The target is peptide deformylase from a Poribacteria bacterium, an enzyme that removes the formyl group from newly made proteins. The site combines nonpolar side chains from a helix, a strand and nearby loops with exposed backbone and an acidic loop.

Target sequence: MEDNLTEENGKLDFHLSEDDEIYRIRMYGDPILHERALSIKAITEEDHQIAKKMLATMYSNPIGIGLAATQVGILRRLIVIDIDRDDPDNAPIVLINPEILEQEGESVIEEGCLSIPELKAEVKRPEKIIVSARTLDDEEIIIEDESLLARVLQHEIDHLNGILFIDHLSRKKQKRLKAKLRQIRQEHAEIPA

The starting design is a 94-residue minibinder: GTERATVYISSSYKRFYIKFNDGRWLAIKTLEADVNEEKSLYLFDAFVTEDGVSKRSTLFLYRDENGINRGILENEDSVTYLQYRVKRYADLLF

Folding the sequences together gives this model.
Amino acid sequence: MEDNLTEENGKLDFHLSEDDEIYRIRMYGDPILHERALSIKAITEEDHQIAKKMLATMYSNPIGIGLAATQVGILRRLIVIDIDRDDPDNAPIVLINPEILEQEGESVIEEGCLSIPELKAEVKRPEKIIVSARTLDDEEIIIEDESLLARVLQHEIDHLNGILFIDHLSRKKQKRLKAKLRQIRQEHAEIPA
Amino acid sequence: GTERATVYISSSYKRFYIKFNDGRWLAIKTLEADVNEEKSLYLFDAFVTEDGVSKRSTLFLYRDENGINRGILENEDSVTYLQYRVKRYADLLF
Repeated sequence: MEDNLTEENGKLDFHLSEDDEIYRIRMYGDPILHERALSIKAITEEDHQIAKKMLATMYSNPIGIGLAATQVGILRRLIVIDIDRDDPDNAPIVLINPEILEQEGESVIEEGCLSIPELKAEVKRPEKIIVSARTLDDEEIIIEDESLLARVLQHEIDHLNGILFIDHLSRKKQKRLKAKLRQIRQEHAEIPA
Repeated sequence: GTERATVYISSSYKRFYIKFNDGRWLAIKTLEADVNEEKSLYLFDAFVTEDGVSKRSTLFLYRDENGINRGILENEDSVTYLQYRVKRYADLLF
């Protein structure tokens, strides 16, 4: 299998195989999911390896399109996103220290999460955002978006702040989901032999 | 010609997105929908936003005689023909 990084692109092309190491995804009930991740002051080769392993982790699930470092037990402000992951011409997005600068409007979209399997809910969030971040090459980027990417960015940045998508639901709906959430925690806390 | 795209659609059809293979995104805010899922026929009267510019549009999605998903997006200024695939939000984990 040929490695196709090119100097002319200047972009990271991740070459992943099914043998790549992955992290254990932290499931609902793990207190780390409510912790705030710490800013990355200097980007190192370790952060490149974390991003690669996070991408492998996300891709190990057939329908995952986003992952935050908190979800794999790492309290660093790093997220990975690949909305059109089935497209071989599309590259994943890796963001360091992402921060929402502006937000506008609202929309309601159904969300799910790798850390809360088998539960989906409609979540109200700003429709349009402006996000600042750094790339793995330590370049500043500004993302202005009002598409599905804007939604996924907000979901992942919430993780870095210890916020789950279910925290956005009304108190009544959260109470209705308590039994299901307890079931999810039980199923992933102990796996029979 | 026909532009290739992915339609990222919600189960309610109220808000969804179209991503063209060249990287452009459209945000769809549905005003009225006429949906026949059994026949794969979808007609939307909607506001379609691209790069902050919103235009009232008609979006017709259908499956042609060869089983190919096709669409027609029309506003006062243009007509765009689509060949598309669908991804539903229920099939995605954020």

All structures and outcomes here are computed, so the rankings reflect predictions and not measured affinities. Each mutant is built on and compared with the reference, meaning the best design so far.

### Mutant 1: Leu93Asp

Binder Leu93, in the C-terminal tail, lies against target Ile63, Gly112, Cys113 and Leu114, and makes backbone hydrogen bonds with Ile63 and Ile65. The mutant is predicted to bind more tightly and becomes the reference.

Asp93 keeps those contacts, adding a hydrogen bond to the target's Cys113 backbone and a salt bridge with Lys120. Binder Leu92 and Phe94 also gain contacts. The carboxylate probably helps by engaging polar partners that leucine cannot use.

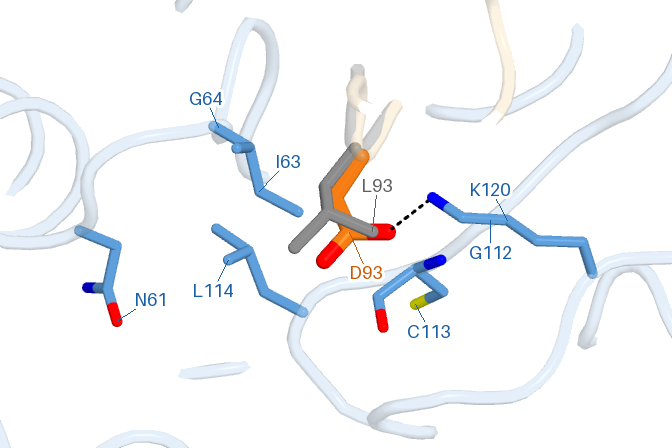
Leu93Asp, with the old side chain gray, the new one orange, and target residues including Ile63, Cys113 and Lys120 blue. The close-ups each come from a single predicted structure, whose polar contacts are dashed; the description keeps to bonds found in a majority of the models.

### Mutant 2: Tyr8Glu

Tyr8, on the binder's first strand, touches target Ile83 and Leu148 and hydrogen-bonds to the Ile83 backbone. With glutamate, predicted binding is much weaker.

Glu8 retains only the Leu148 contact. The binder shifts, its Tyr17 leaves target Ile109 and Leu148, and its Lys19 loses a salt bridge to Asp84. A negative charge likely suits neither this nonpolar patch nor the acidic loop beside it.

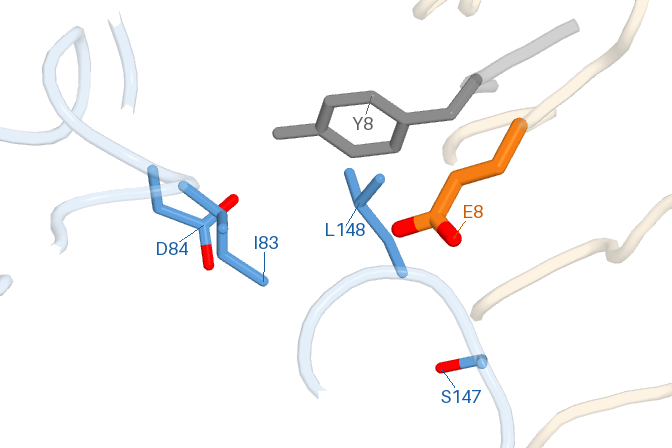
Tyr8Glu with target Ile83, Asp84, Ser147 and Leu148.

### Mutant 3: Arg4Glu

Binder Arg4, also on the first strand, has no lasting contact with the target. The charge reversal is disfavored by the calculation.

Glu4 makes no lasting contact either, so direct interactions do not explain the result. Longer-range repulsion from the acidic target is one possibility.

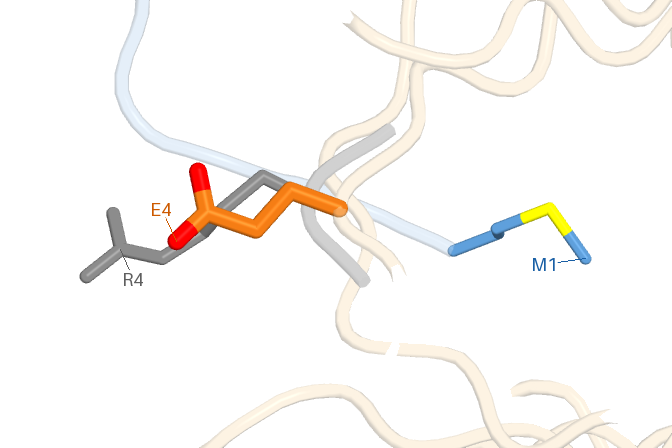
Arg4Glu with target Met1.

### Mutant 4: Asn21Ser

Asn21 sits in a binder loop without a consistent target partner. The modelled interface improves, and Ser21 joins Asp93 in the reference.

Serine has no consistent partner here either. Elsewhere, the backbone of binder Ala90 gains a hydrogen bond to target Glu110, while binder Lys19 loses its salt bridge to Asp84. The benefit may be indirect, and these contacts leave its cause unclear.

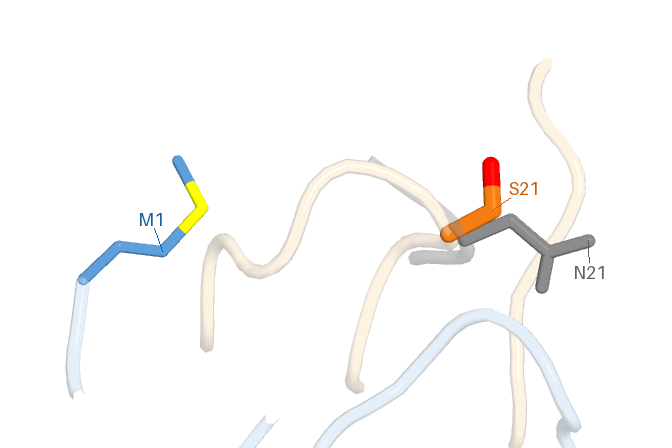
Asn21Ser with target Met1.

### Mutant 5: Phe94Val

The binder's terminal Phe94 nestles among target Ile65, Glu111, Leu148, Arg151, Val152 and His155, with backbone hydrogen bonds to Gly66 and Gly112. The valine mutant is far inferior by the score.

The binder can no longer be placed reliably, so its new contacts are unknown. Valine is hydrophobic too, but is probably too short to fill the pocket that the ring occupies.

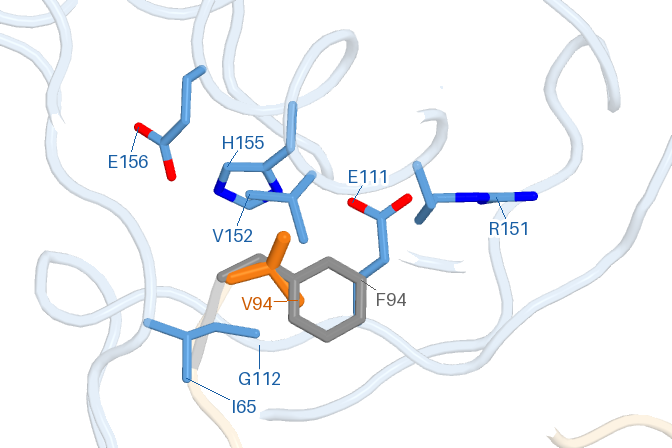
Phe94Val with target residues including Ile65, Val152 and His155.

### Mutant 6: Ala90Ser

Ala90, in the binder's tail, hydrogen-bonds through its backbone to target Glu110 and Lys120. This mutant is predicted to bind more weakly, so the reference is unchanged.

Ser90 only grazes those residues, and the hydrogen bonds disappear. The added hydroxyl may nudge the tail's backbone out of position.

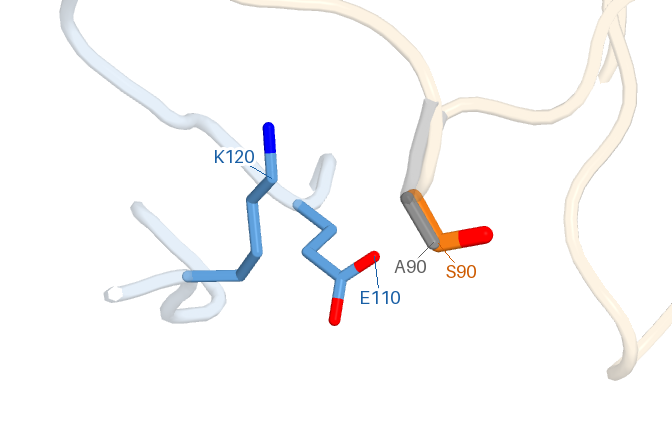
Ala90Ser with target Glu110 and Lys120.

### Mutant 7: Lys19Tyr

Lys19, on the binder's second strand, rests against target Asp84, though without a salt bridge in this reference. The modelled interface deteriorates sharply with tyrosine.

No dependable arrangement of the complex emerges. A flexible, positive side chain plausibly suits the acidic loop much better than a bulky neutral ring.

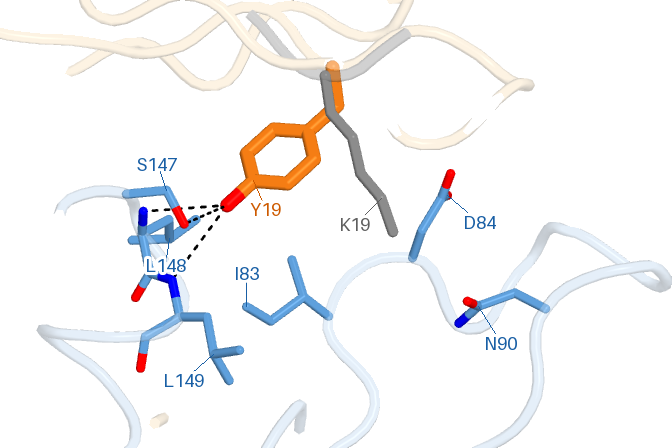
Lys19Tyr with target residues including Ile83, Asp84 and Asn90.

### Mutant 8: Tyr8Lys

Binder Tyr8, which covers target Ile83 and Leu148, now gives way to a positive residue. Predicted binding is far weaker, and the reference keeps tyrosine.

The binder's placement is too uncertain to assign contacts. Since either charge is strongly disfavored, the likely problem is the loss of a ring against the nonpolar patch.

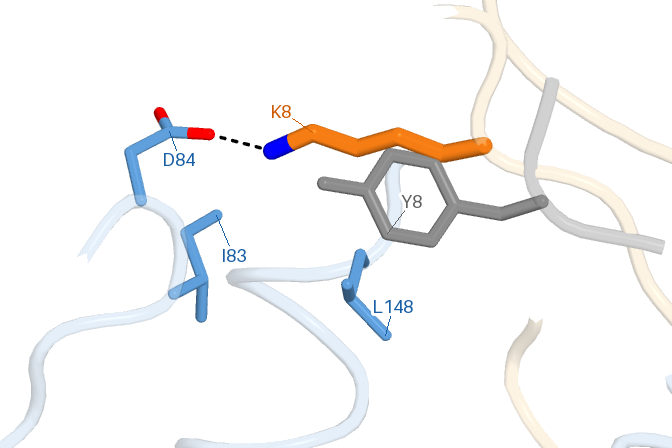
Tyr8Lys with target Ile83, Asp84 and Leu148.

### Mutant 9: Ala27Ser

Ala27, on the binder's third strand, just brushes target Glu146. Serine is inferior by the score and is not kept.

Ser27 makes the same faint contact. Binder Lys29 gains a salt bridge with target Glu127, while binder Ala90 loses its hydrogen bond to Glu110. That trade may be unfavorable, but the contact at position 27 offers no explanation.

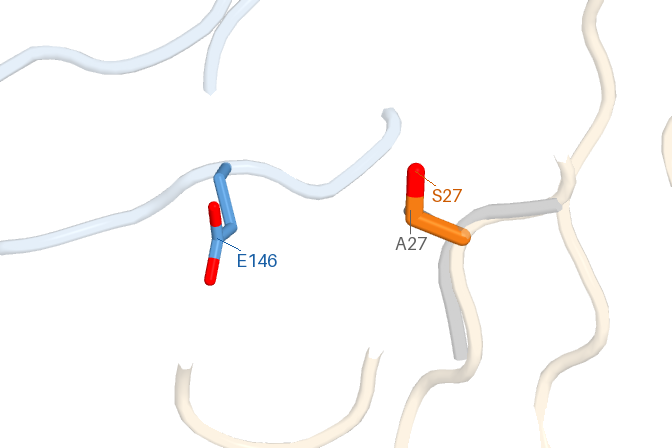
Ala27Ser with target Glu146.

### Mutant 10: Tyr8Phe + Phe16Leu + Ala90Ser + Asp93Leu

On the binder's strands, Tyr8 touches target Ile83 and Leu148, while Phe16 has no regular target contact. In its tail, Ala90 bonds to target Glu110 and Lys120, and the Asp93 carboxylate engages Cys113 and Lys120. The combination is favored by the calculation, and all four mutations enter the reference.

Phe8 keeps the nonpolar contacts and also touches target Asp84, which gains a hydrogen bond from binder Thr6 and a salt bridge from binder Lys19. Leu16 still has no regular partner. Ser90 bonds only to Lys120, Leu93 gives up the carboxylate's interactions, and binder Phe94 loses target Gly66 and Leu148.

Gains around Asp84 may outweigh losses in the tail, but no single mutation can take the credit. Indeed, the earlier single comparisons favor Ala90 and Asp93.

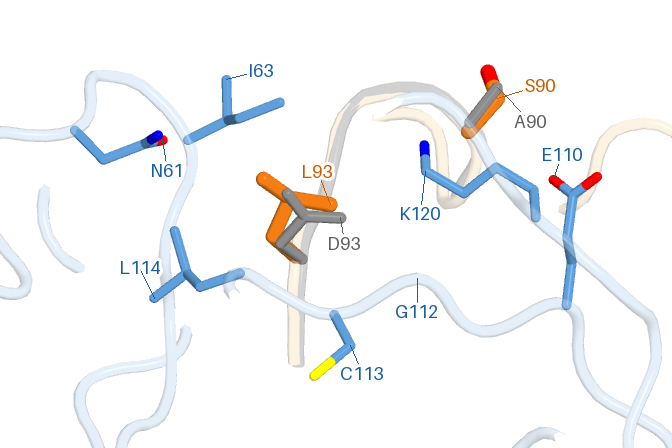
Asp93Leu + Ala90Ser with target residues including Glu110, Cys113 and Lys120.

### Mutant 11: Arg15Ser + Tyr17Ile + Ser21Asn + Leu93Glu

On the binder's second strand, Arg15 forms a salt bridge with target Glu127, and Tyr17 lies against Ile109, Ser147 and Leu148. Binder Ser21 skims target Asp87, while binder Leu93 holds the backbone of Ile63 and Ile65 and touches Gly112 through Leu114. The mutant is predicted to bind much more weakly, and none of it is carried forward.

The model gives no trustworthy complex. Removing a salt bridge and an aromatic contact together could be costly, and Ser21Asn undoes an earlier gain, but the effects cannot be separated.

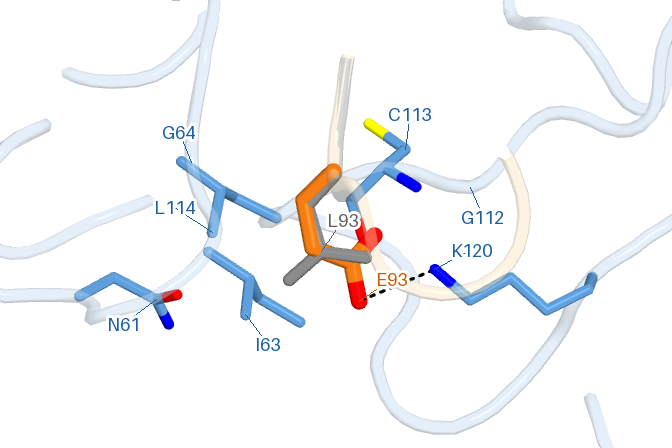
Leu93Glu with target residues including Ile63, Cys113 and Lys120.

### Mutant 12: Asp22Met

Binder Asp22 is a loop residue with no persistent target contact. Predicted binding is essentially unchanged, and the reference stays as it is.

Met22 also finds no partner, suggesting that this position contributes little to the interface.

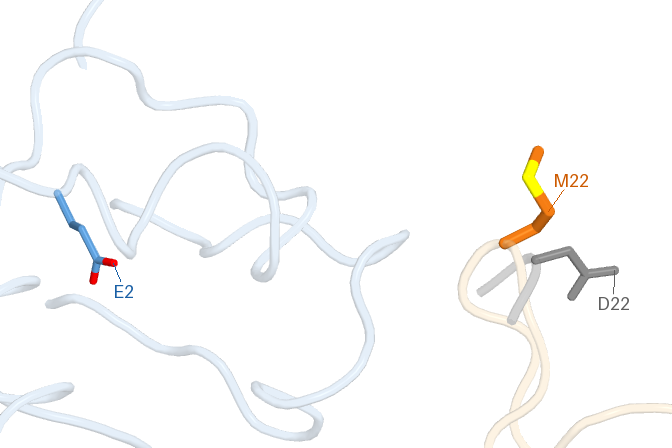
Asp22Met with target Glu2.

### Mutant 13: Tyr89Ile

Tyr89, near the start of the binder's tail, leans on target Ile109. With isoleucine, predicted binding is much stronger, and this mutant becomes the reference.

Ile89 itself only lightly touches target Ile109, Glu110 and Leu148. However, binder Arg15 now settles against Ile109, and binder Ser21 hydrogen-bonds to target Asp87. The smaller side chain may let the surrounding surface seat better, since its own contacts hardly explain so large a gain.

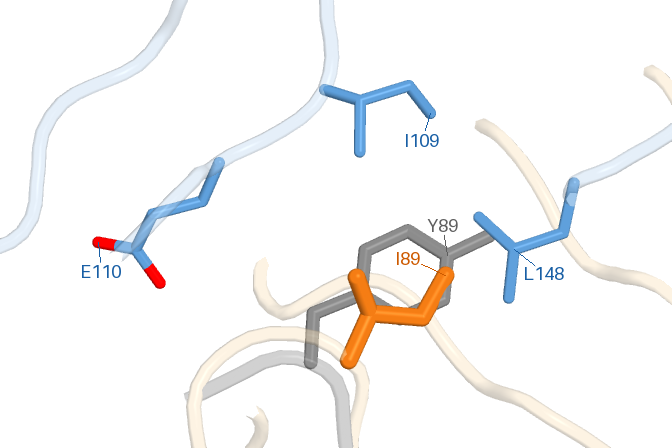
Tyr89Ile with target Ile109, Glu110 and Leu148.

### Mutant 14: Ser90Arg

Binder Ser90 makes a hydrogen bond from its backbone to target Lys120. Arginine is strongly disfavored by the calculation, so serine stays.

Arg90 preserves that bond, but the contacts of binder Arg15 with target Ile109 and binder Ser21 with target Asp87 are lost. Bulk or positive charge near Lys120 may disturb the binder's seating. Together with Ala90Ser, this suggests a preference for small residues.

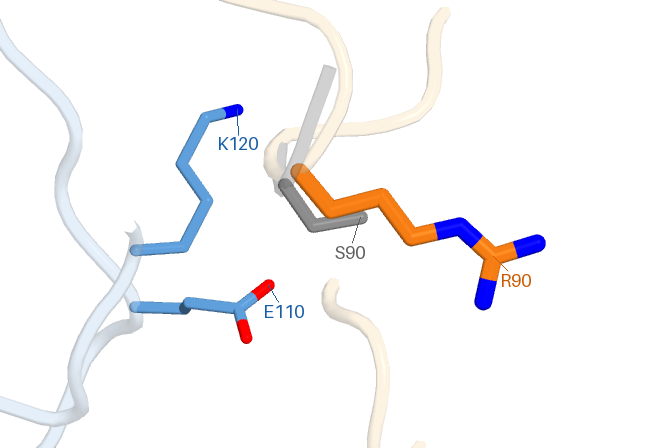
Ser90Arg with target Glu110 and Lys120.

### Mutant 15: Trp25Tyr

Trp25, on the binder's third strand, spans target Ile83, Ser147 and Leu148. The modelled interface deteriorates, and tryptophan is retained.

Tyr25 reaches only Ser147, and binder Ser21 loses its hydrogen bond to target Asp87. The smaller ring apparently cannot cover the nonpolar patch as the indole does.

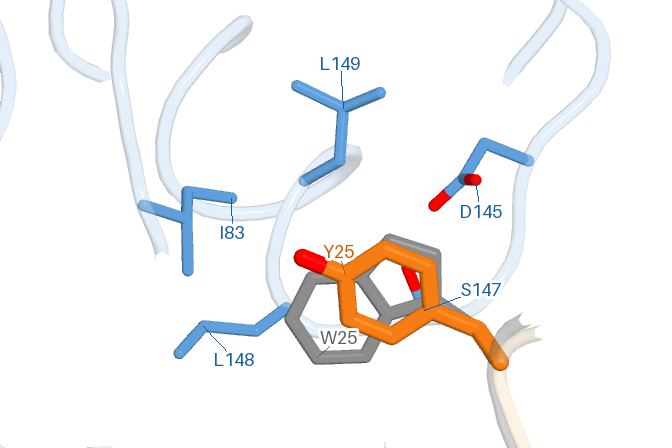
Trp25Tyr with target residues including Ile83, Ser147 and Leu148.

### The best design and what the predictions favor

Mutant 13 is the best overall and is far superior to the start by the score. It carries Tyr8Phe + Phe16Leu + Asn21Ser + Tyr89Ile + Ala90Ser, with position 93 back at leucine.

Final sequence: GTERATVFISSSYKRLYIKFSDGRWLAIKTLEADVNEEKSLYLFDAFVTEDGVSKRSTLFLYRDENGINRGILENEDSVTYLQYRVKRISDLLF

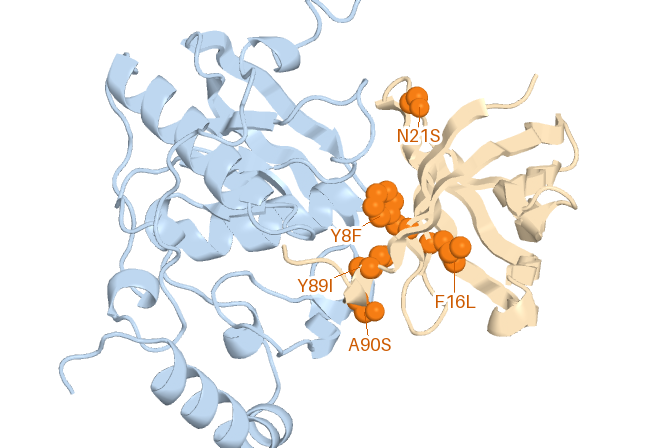
The final complex, with the target pale blue, the binder pale orange, and side chains that differ from the start as orange spheres.

The predictions favor a binder that anchors its tail while covering the target's Ile83, Ile109 and Leu148 with its strands. In the tail, that means a large ring like Phe94 in the pocket by target Val152 and His155, plus backbone hydrogen bonds from positions 93 and 94. Leucine serves at 93, although aspartate is favored in the only isolated comparison. Isoleucine is preferred to tyrosine at 89, and a small residue suits 90.

On the binder's strands, the favored pattern is aromatic at positions 8, 17 and 25, with tryptophan preferred to tyrosine at 25. Positive and polar side chains surround these rings: binder Thr6, Lys19, Ser21, Arg85 and Lys87 meet the target's loop of Asp84, Asp86 and Asp87, while binder Arg15 and Lys29 pair with target Glu127. Support for positions 6, 15, 17, 29, 85 and 87 comes mainly from modelled contacts, since none is mutated alone.

The calculations argue against either charge at binder position 8, glutamate at 4, tyrosine at 19, serine at 27, arginine at 90, and shrinking the side chains at 25 or 94.